Designing a nanobody against a bacterial octanoyltransferase

Target sequence: MINEIVTKKFDAPQDYIEFSHIQENIHADVLKTGSPGYLLFLEYKDIFTIGRFAKNIDAKVDFIKSSRGGDITFHGIGQLIIYPILNIKSLGISLREYIDLMHNFLINFLNSKNISATRNKKGPGLWVDNHKISFLGVAVKKGITLHGISININCNLKNFKLINPCGDSNINVGNLRNLQNIKKEVLIQELENFFKKELSLYIS

Starting nanobody: EVQLVESGGGLVQTGDSLRLSCAASGSTSGIRIMAWFRQAPGKQRELVARVSSDGYTYYADFAKVRFTISRDTAKQTVYLQMSSLRPEDTAVYYCAVVLTRERYWGQGTQVTVSS

The predicted pose of the binder on its target:
């Protein structure tokens, strides 16, 4: 079952709107075939997106509305994005368990690199030394997940200062500079392994 | 280190009920998931049911109607109430727990359902 999850790696920076169609096609394939799902790795061209739970719309930047949870955020080169497209209903994983799974696999990966990341009670995502380095925003459609979690490795932090990420003007955003020395292919392979290990605790 | 001790298995007749218990001992702080698996002769081990620390339960299709998983958090014990047992339920039943990022297994308890 875990061996049936298809990993797709997108080397070129993706256009957000064009990739939304790719993601919806993958979602439809999972729904139609009953497959356990896909694990997508990508980066976006620089874009601001606003999620379903936006409390205040900030007109300082051009943005695209997104079906994900959460508020406004920035995506761009140097931010690795991980989208699991999983039928969590058929896998018997609740949304709450899925959110925990998403945080835990990344925490465990970062711990393997001697990076101590923690969650915050005020919202999803991961912090290292009081800097938010990972953003999580998901949706579930017909029991199948969409969107996922990001990791800031070498992204343009100035773009985050143009917005109030997660609706909070006091959030400090950072990069995981220690990961910049790792080849992207190796980083993705290790992340895939940690994700599959965490998933196995629920279904294998 | 966590140790798991199953009990409650045995030989029963078709239609009987049976309650399995599994007590976790040792370093049990932070158990996230407690579960029952089973393995029939010549078959792969399969999930029967699991319960998370917040009480969310999941059942395999064959178990949804006839089996109930429950957890006593104070005792770090998980139970499997099995009713209307059938010969196809004959298997070794294993307790499992997830602690942090590792799964620990019990030795198993035999359940045999005769015609």
């Amino acid at each position: 079952m875990i061996n049936e999850i298809v990993t797709k790696k997108f080397d070129a920076p993706q256009d957000y709107i064009e990739f939304s169609h790719i993601q919806e096609n993958i979602h439809a394939d999972v729904l139609k075939t009953g497959s356990p799902g896909y694990l997508l790795f990508l980066e976006y061209k620089d874009i601001f997106t606003i999620g379903r739970f936006a409390k205040n719309i900030d007109a300082k930047v051009d943005f695209i509305k997104s079906s994900r949870g959460g508020d406004i955020t920035f995506h761009g080169i140097g931010q690795l994005i991980i989208y699991p497209i999983l039928n969590i209903k058929s896998l018997g994983i609740s949304l709450r368990e899925y959110i925990d799974l998403m945080h835990n696999f990344l925490i465990n990966f970062l711990n393997s690199k001697n990076i101590s990341a923690t969650r915050n009670k005020k919202g999803p995502g991961l912090w290292v030394d009081n800097h938010k380095i990972s953003f999580l925003g998901v949706a579930v459609k017909k029991g199948i997940t969409l969107h996922g979690i990001s990791i800031n490795i070498n992204c343009n932090l100035k773009n985050f200062k143009l917005i109030n990420p997660c609706g909070d003007s006091n959030i400090n955003v950072g990069n995981l500079r220690n990961l910049q020395n790792i080849k992207k292919e190796v980083l993705i392979q290790e992340l895939e392994n940690f994700f599959k290990k965490e998933l196995s605790l629920y279904i294998s | 280190e966590v140790q798991l001790v199953e009990s409650g298995g045995g030989l029963v007749q078709t239609g009987d009920s049976l309650r399995l218990s599994c007590a976790a001992s040792g370093s049990t702080s932070g158990i996230r998931i407690m579960a029952w698996f089973r393995q029939a002769p010549g078959k792969q081990r399969e999930l029967v049911a699991r319960v998370s620390s917040d009480g969310y339960t999941y059942y395999a299709d064959f178990a949804k109607v006839r089996f109930t998983i429950s957890r006593d958090t104070a005792k770090q014990t998980v139970y499997l109430q099995m009713s209307s047992l059938r010969p196809e339920d004959t298997a070794v039943y294993y307790c499992a727990v997830v602690l942090t990022r590792e799964r620990y297994w019990g030795q198993g308890t035999q359940v045999t359902v005769s015609s």

The site on the octanoyltransferase has two main parts. One runs from Gly92 to Glu97, where a loop enters a helix that continues past Asn104 and Asn108. The other is the C-terminal stretch from Phe194 to Ser204. Residues are numbered sequentially along each chain, not by an antibody scheme, and every substitution is in the binder. All structures and outcomes here come from computational prediction rather than laboratory measurement. The starting nanobody is the current lead until another design outranks it.

In CDR3, binder Arg103 lies against target Leu201 and hydrogen bonds to the target backbone at Ser200, Leu201 and Ser204. Does Arg103Gln undermine what the current lead does well?

Result: Yes, predicted binding falls sharply. The model cannot place this variant with confidence. Glutamine is shorter and uncharged, so it probably cannot match arginine's grip on the backbone carbonyls at the end of the helix.

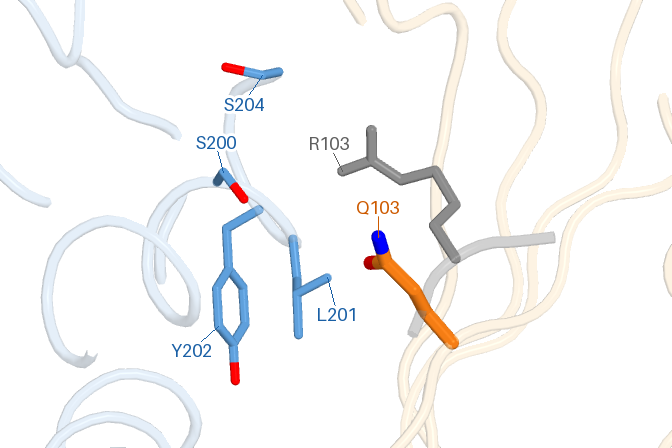
Arg103Gln near target Ser200, Leu201, Tyr202 and Ser204, with the old side chain in gray, the new one in orange and target residues in blue. Throughout, dashed lines are the polar contacts of just the one model drawn; only those that persist from model to model count as bonds in the text.

Binder Asp54, in CDR2, rests against target Arg96 and forms a salt bridge with it. If I introduce Asp54Tyr, does predicted binding go down?

Result: Yes, it drops, and no reliable pose emerges. The cause could be the lost charge pair, the bulk of the ring, or both.

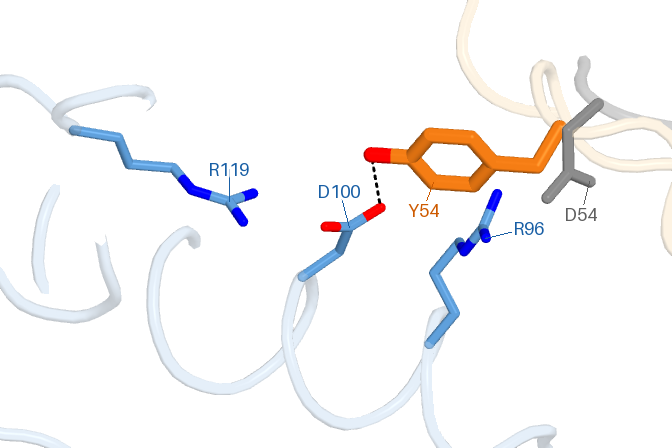
Asp54Tyr with target Arg96, Asp100 and Arg119.

Binder Ile33, in CDR1, touches target Tyr202. How does Ile33Phe look for binding?

Result: Promising: predicted binding improves, and this design becomes the current lead. Phe33 reaches target Leu201 as well as Tyr202, suggesting that the larger ring covers this hydrophobic patch more fully. Nearby contacts also rearrange: binder Arg32 meets target Asn104, while binder Glu102 loses its salt bridge to target Lys197.

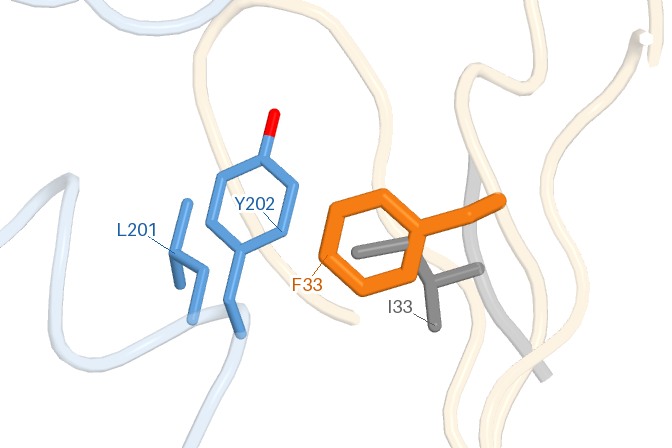
Ile33Phe with target Leu201 and Tyr202.

Binder Arg50, in CDR2, forms a salt bridge with target Glu97, leans on Tyr202 and hydrogen bonds to the backbone of Gly92 and Tyr202. Is the Arg50Ser variant a stronger or weaker binder than the current lead?

Result: Much weaker, by prediction, with no dependable pose. Arginine spans both parts of the site, and serine presumably has neither the reach nor the charge to replace it.

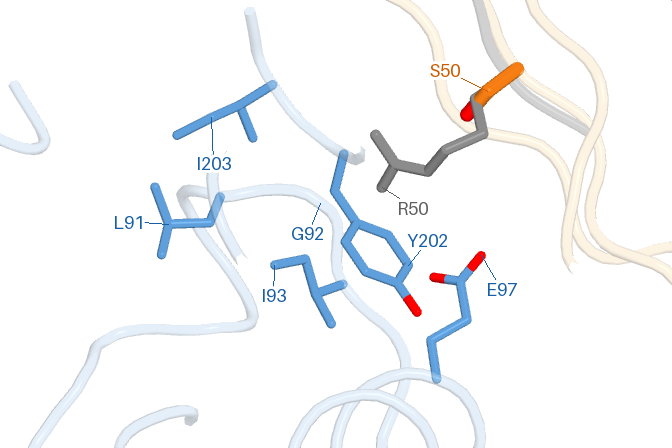
Arg50Ser laid onto the earlier design's pose, with target Gly92, Glu97, Tyr202 and their neighbors.

Binder Tyr56, also in CDR2, sits against target Ser94 and Glu97. Should I expect Tyr56Arg to boost binding?

Result: Yes, a boost is predicted, and the current lead now carries Phe33 and Arg56. The pose shifts, leaving Arg56 alongside target Arg96 despite their like charges, and binder Asp54 loses its salt bridge. In the framework, Phe37 moves from target Ser204 to Ile203, and Arg45 gains a backbone hydrogen bond with target Ser204. The local contacts do not explain the gain, which may come from the overall repositioning.

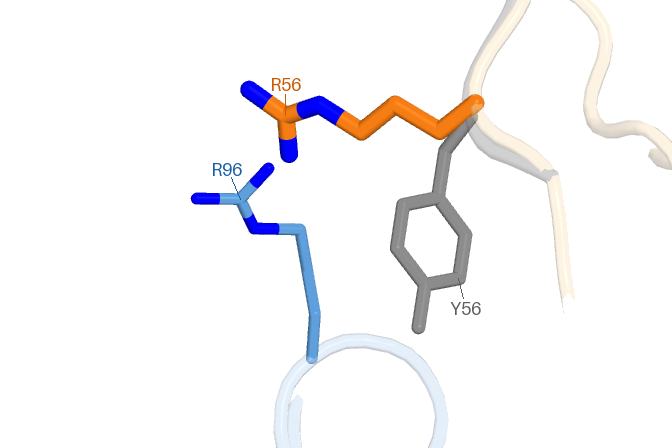
Tyr56Arg with target Arg96, the old binder laid onto the new pose.

In CDR3, binder Arg101 contacts target Asn108 and Phe194, while binder Arg103 now bonds to the target backbone at Ser200, Leu201 and Ile203. Is binding lost with Arg101Ser/Arg103Ala?

Result: Yes, predicted binding declines steeply, and the placement becomes uncertain. Losing Arg103 could be enough, given how glutamine fared there, but the two effects cannot be separated.

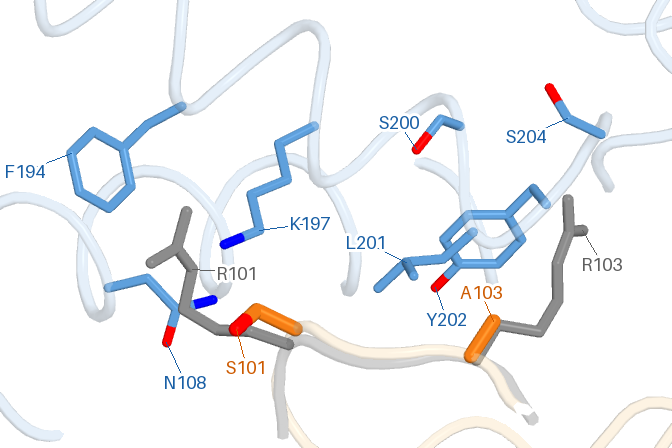
Arg101Ser/Arg103Ala with target Asn108, Phe194, Leu201 and other C-terminal residues.

In the shifted pose, binder Arg50 still links target Gly92, Glu97 and Tyr202. Does Arg50Ser undermine the current lead now that Arg56 is present?

Result: Yes, the predicted loss is again large, with no trustworthy pose. A positive charge at binder position 56 appears to be no replacement for the one at 50.

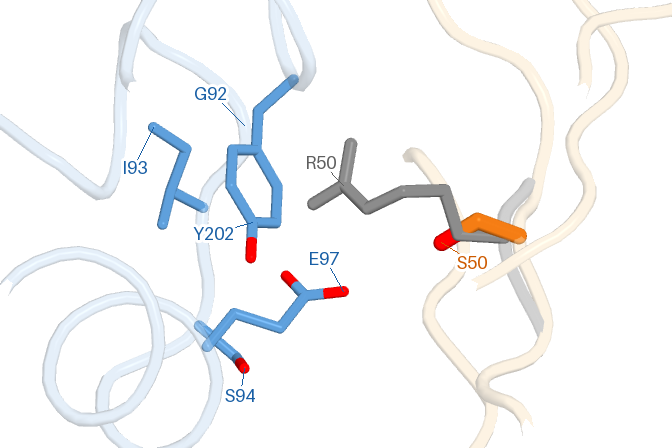
Arg50Ser laid onto the earlier design's pose, with target Gly92, Ile93, Ser94, Glu97 and Tyr202.

Binder Phe33 covers target Leu201 and Tyr202. If I restore the original residue with Phe33Ile, does predicted binding go down?

Result: Yes, by a lot. Isoleucine keeps Tyr202 but misses Leu201, and binder Phe37 and Arg45 lose their hold on the target's tail. A new salt bridge between binder Arg56 and target Asp100 does not make up the difference. The ring may help seat the whole nanobody.

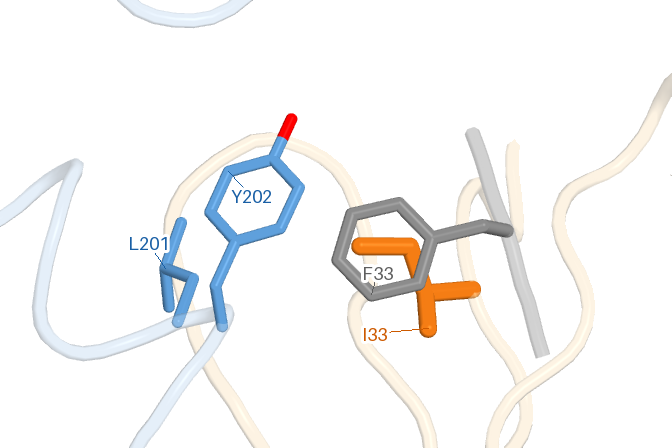
Phe33Ile with target Leu201 and Tyr202.

How does Phe33Ala look, with a methyl group replacing the ring that meets target Leu201 and Tyr202?

Result: Very poor; predicted binding deteriorates greatly, and the model finds no convincing pose. Alanine probably leaves a gap over the hydrophobic patch.

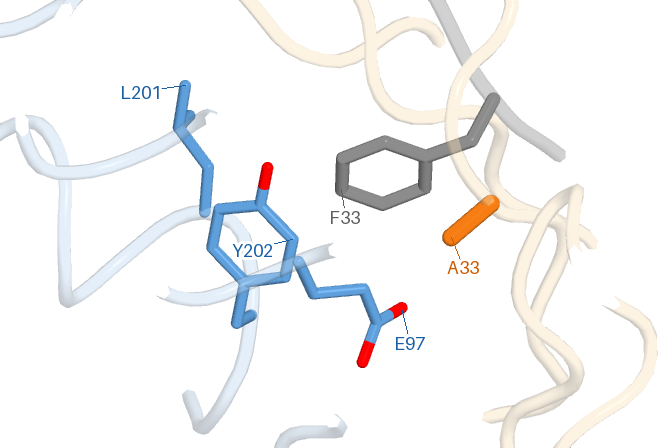
Phe33Ala with target Glu97, Leu201 and Tyr202.

Binder Arg32, in CDR1, makes a salt bridge with target Glu198 and a hydrogen bond with Tyr202. Is the Arg32Asn variant stronger or weaker than the current lead?

Result: It is predicted to be far weaker and cannot be placed reliably. Asparagine can hydrogen bond, but it is short and neutral, so the pairing with Glu198 is the likely casualty.

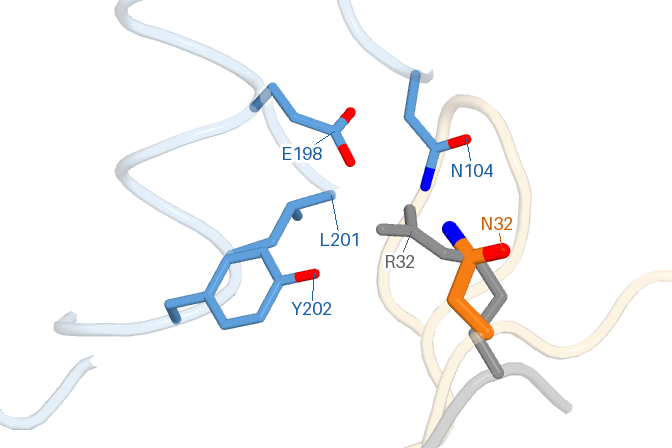
Arg32Asn with target Asn104, Glu198, Leu201 and Tyr202.

Binder Val98, in CDR3, touches target Leu201, next to where binder Phe33 meets Leu201 and Tyr202. Should I expect Phe33Val/Val98Glu to boost binding?

Result: No, expect a large decline, with the pose left in doubt. One substitution shrinks a hydrophobic side chain and the other puts a charge beside a leucine. Either could be responsible.

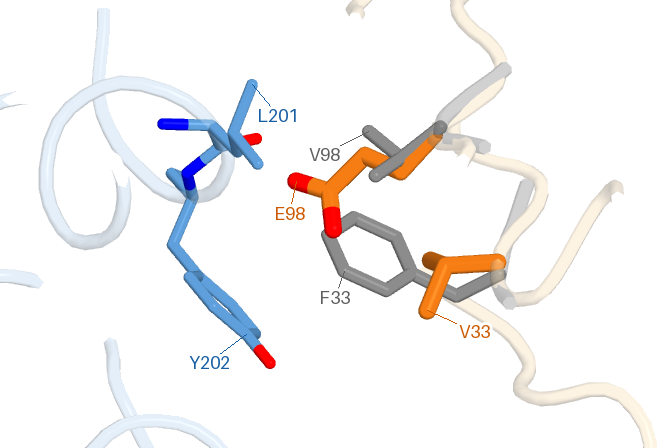
Phe33Val/Val98Glu laid onto the earlier design's pose, with target Leu201 and Tyr202.

Binder Arg101 lies along target Asn108 and Phe194 without forming a salt bridge. Is binding lost with Arg101Met?

Result: No, a gain is predicted, and Met101 joins Phe33 and Arg56 in the current lead. Methionine touches the same target residues. It plausibly suits Phe194 better because it offers a long, flexible side chain without an unpaired charge.

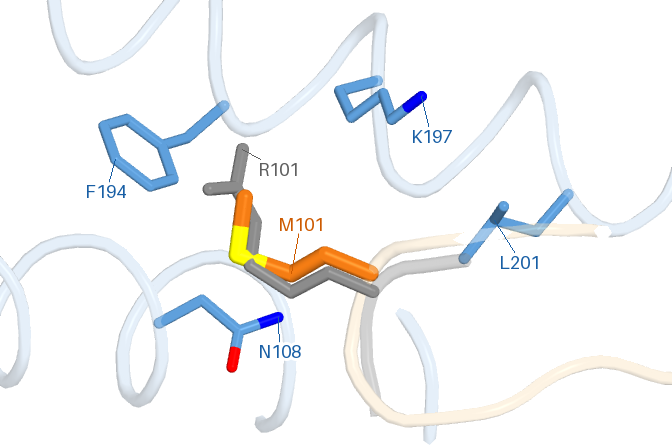
Arg101Met with target Asn108, Phe194, Lys197 and Leu201.

With Met101 in place, binder Phe33 still rests on target Leu201 and Tyr202. Does Phe33Ile undermine this version of the current lead?

Result: Yes, predicted binding weakens, though less severely than before. Contact with target Leu201 is again missing, and binder Arg32 loses its hydrogen bond to target Tyr202. The advantage of the ring seems to hold across backgrounds.

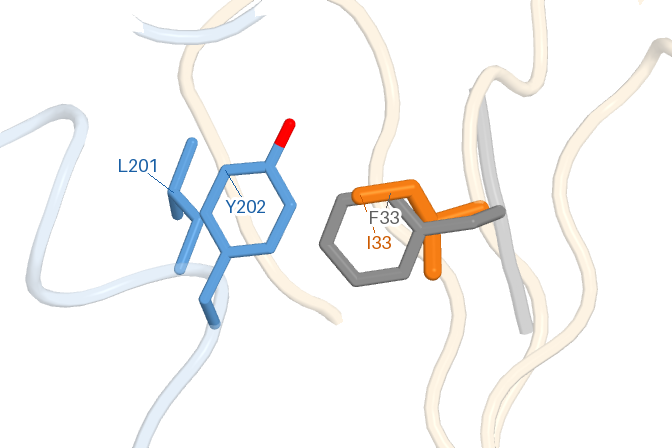
Phe33Ile beside target Leu201 and Tyr202.

Binder Phe33 and Val98 share target Leu201, and Phe33 also meets Tyr202. If I introduce Phe33Ala/Val98Arg, does predicted binding go down?

Result: Yes, it drops heavily, and no clear pose remains. Phe33Ala alone did comparable damage earlier, so this says little about Arg98 except that it brings no rescue.

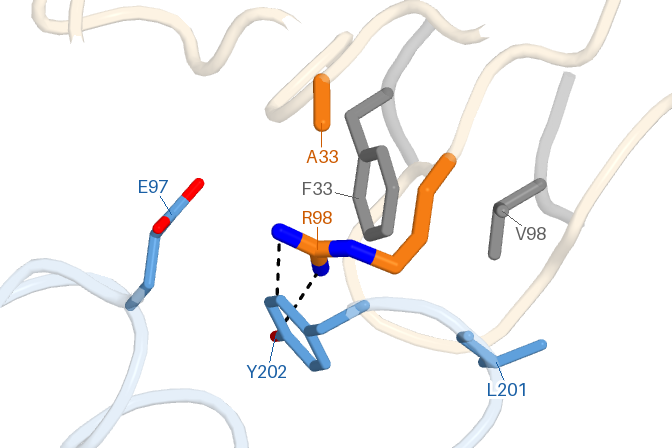
Phe33Ala/Val98Arg with target Glu97, Leu201 and Tyr202.

In the current lead, binder Glu102 in CDR3 once more forms a salt bridge with target Lys197. How does Glu102Leu look for binding?

Result: Unremarkable, with predicted binding about unchanged, so Glu102 stays. Leucine only grazes target Lys197 and Leu201. The salt bridge seems to add little, perhaps because water competes for both charges.

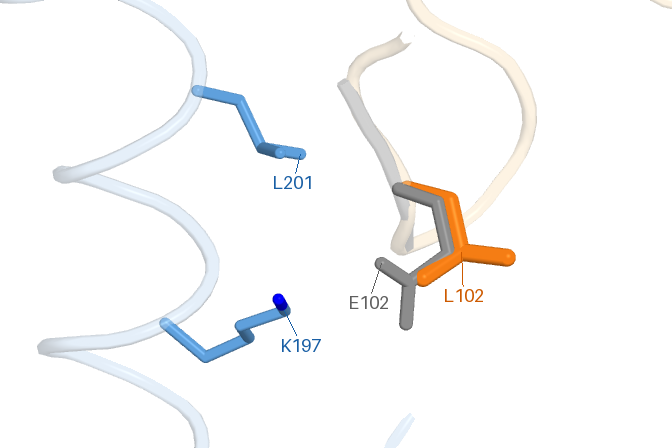
Glu102Leu with target Lys197 and Leu201.

Binder Arg56 sits beside the like-charged target Arg96, while binder Thr100 in CDR3 only brushes target Asn108, Glu198 and Leu201. Is the Arg56Tyr/Thr100Gly variant stronger or weaker than the current lead?

Result: Stronger, by prediction, and both substitutions are kept. Tyr56 hydrogen bonds to target Ser94 and lies against Arg96 and Glu97, while Gly100 just skims Leu201. Binder Asp54 regains its salt bridge to target Arg96 and binder Tyr58 reaches target Glu97, although binder Arg32 loses its hydrogen bond to target Tyr202. Relief of charge repulsion may help, as may a more flexible CDR3. Neither substitution can take the credit alone, especially since arginine outranked tyrosine at position 56 earlier.

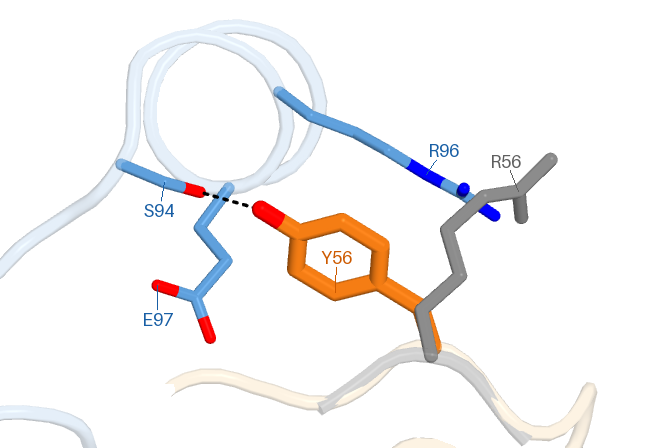
Arg56Tyr with target Ser94, Arg96 and Glu97.

Binder Tyr56 now engages target Ser94, Arg96 and Glu97. Should I expect Tyr56Asp to boost binding?

Result: No, expect a steep decline. Asp56 does form a salt bridge with target Arg96, but the ring's contacts vanish, binder Tyr58 loses target Ser94 and Glu97, and binder Phe37 loses target Ile203. Tyrosine and arginine both offer a broad surface to lay against Arg96. Aspartate probably offers too little, and it adds negative charge near target Glu97.

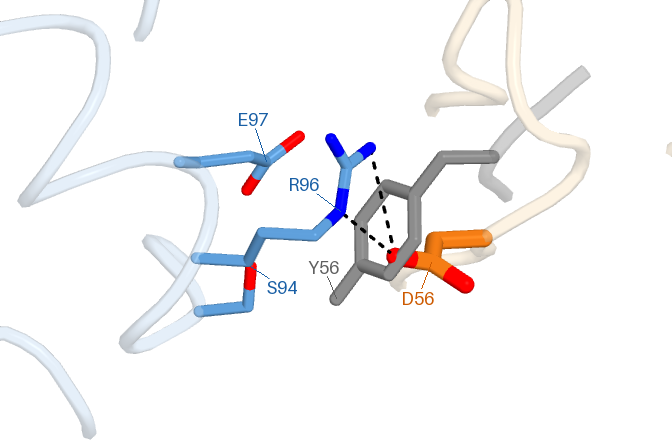
Tyr56Asp with target Ser94, Arg96 and Glu97.

The best design overall carries Ile33Phe/Thr100Gly/Arg101Met, with position 56 back at its original tyrosine. Its interface is modelled with confidence, and it is predicted to bind far better than the starting nanobody.

Final sequence: EVQLVESGGGLVQTGDSLRLSCAASGSTSGIRFMAWFRQAPGKQRELVARVSSDGYTYYADFAKVRFTISRDTAKQTVYLQMSSLRPEDTAVYYCAVVLGMERYWGQGTQVTVSS

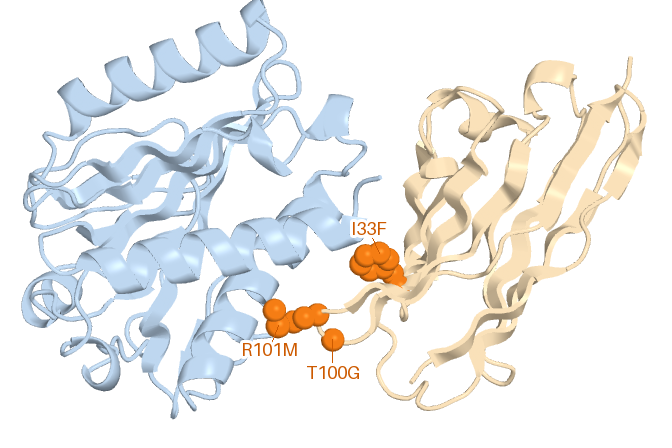
The final complex, with the target in pale blue, the binder in pale orange and the side chains that differ from the start as orange spheres.

So what does this target want from a binder? The predictions favor hydrophobic cover for target Leu201 and Tyr202, supplied by an aromatic ring at binder position 33 with Val98 alongside. Around that patch they favor long, positive side chains on the binder: Arg32 for target Glu198, Arg50 for target Glu97 and the backbone on both sides of the site, and Arg103 for the end of the C-terminal helix. Facing target Phe194, methionine is preferred to arginine at binder position 101. Near target Arg96, they favor keeping binder Asp54 and a large side chain at 56, with tyrosine there accompanied by Gly100 in the best design.

The predictions argue against shrinking binder position 33, shortening Arg32, Arg50 or Arg103, or trading the ring at 56 for a small acid. A salt bridge alone is a poor guide: removing the one at binder position 102 leaves predicted binding about level, and the design that adds one through Asp56 fares much worse.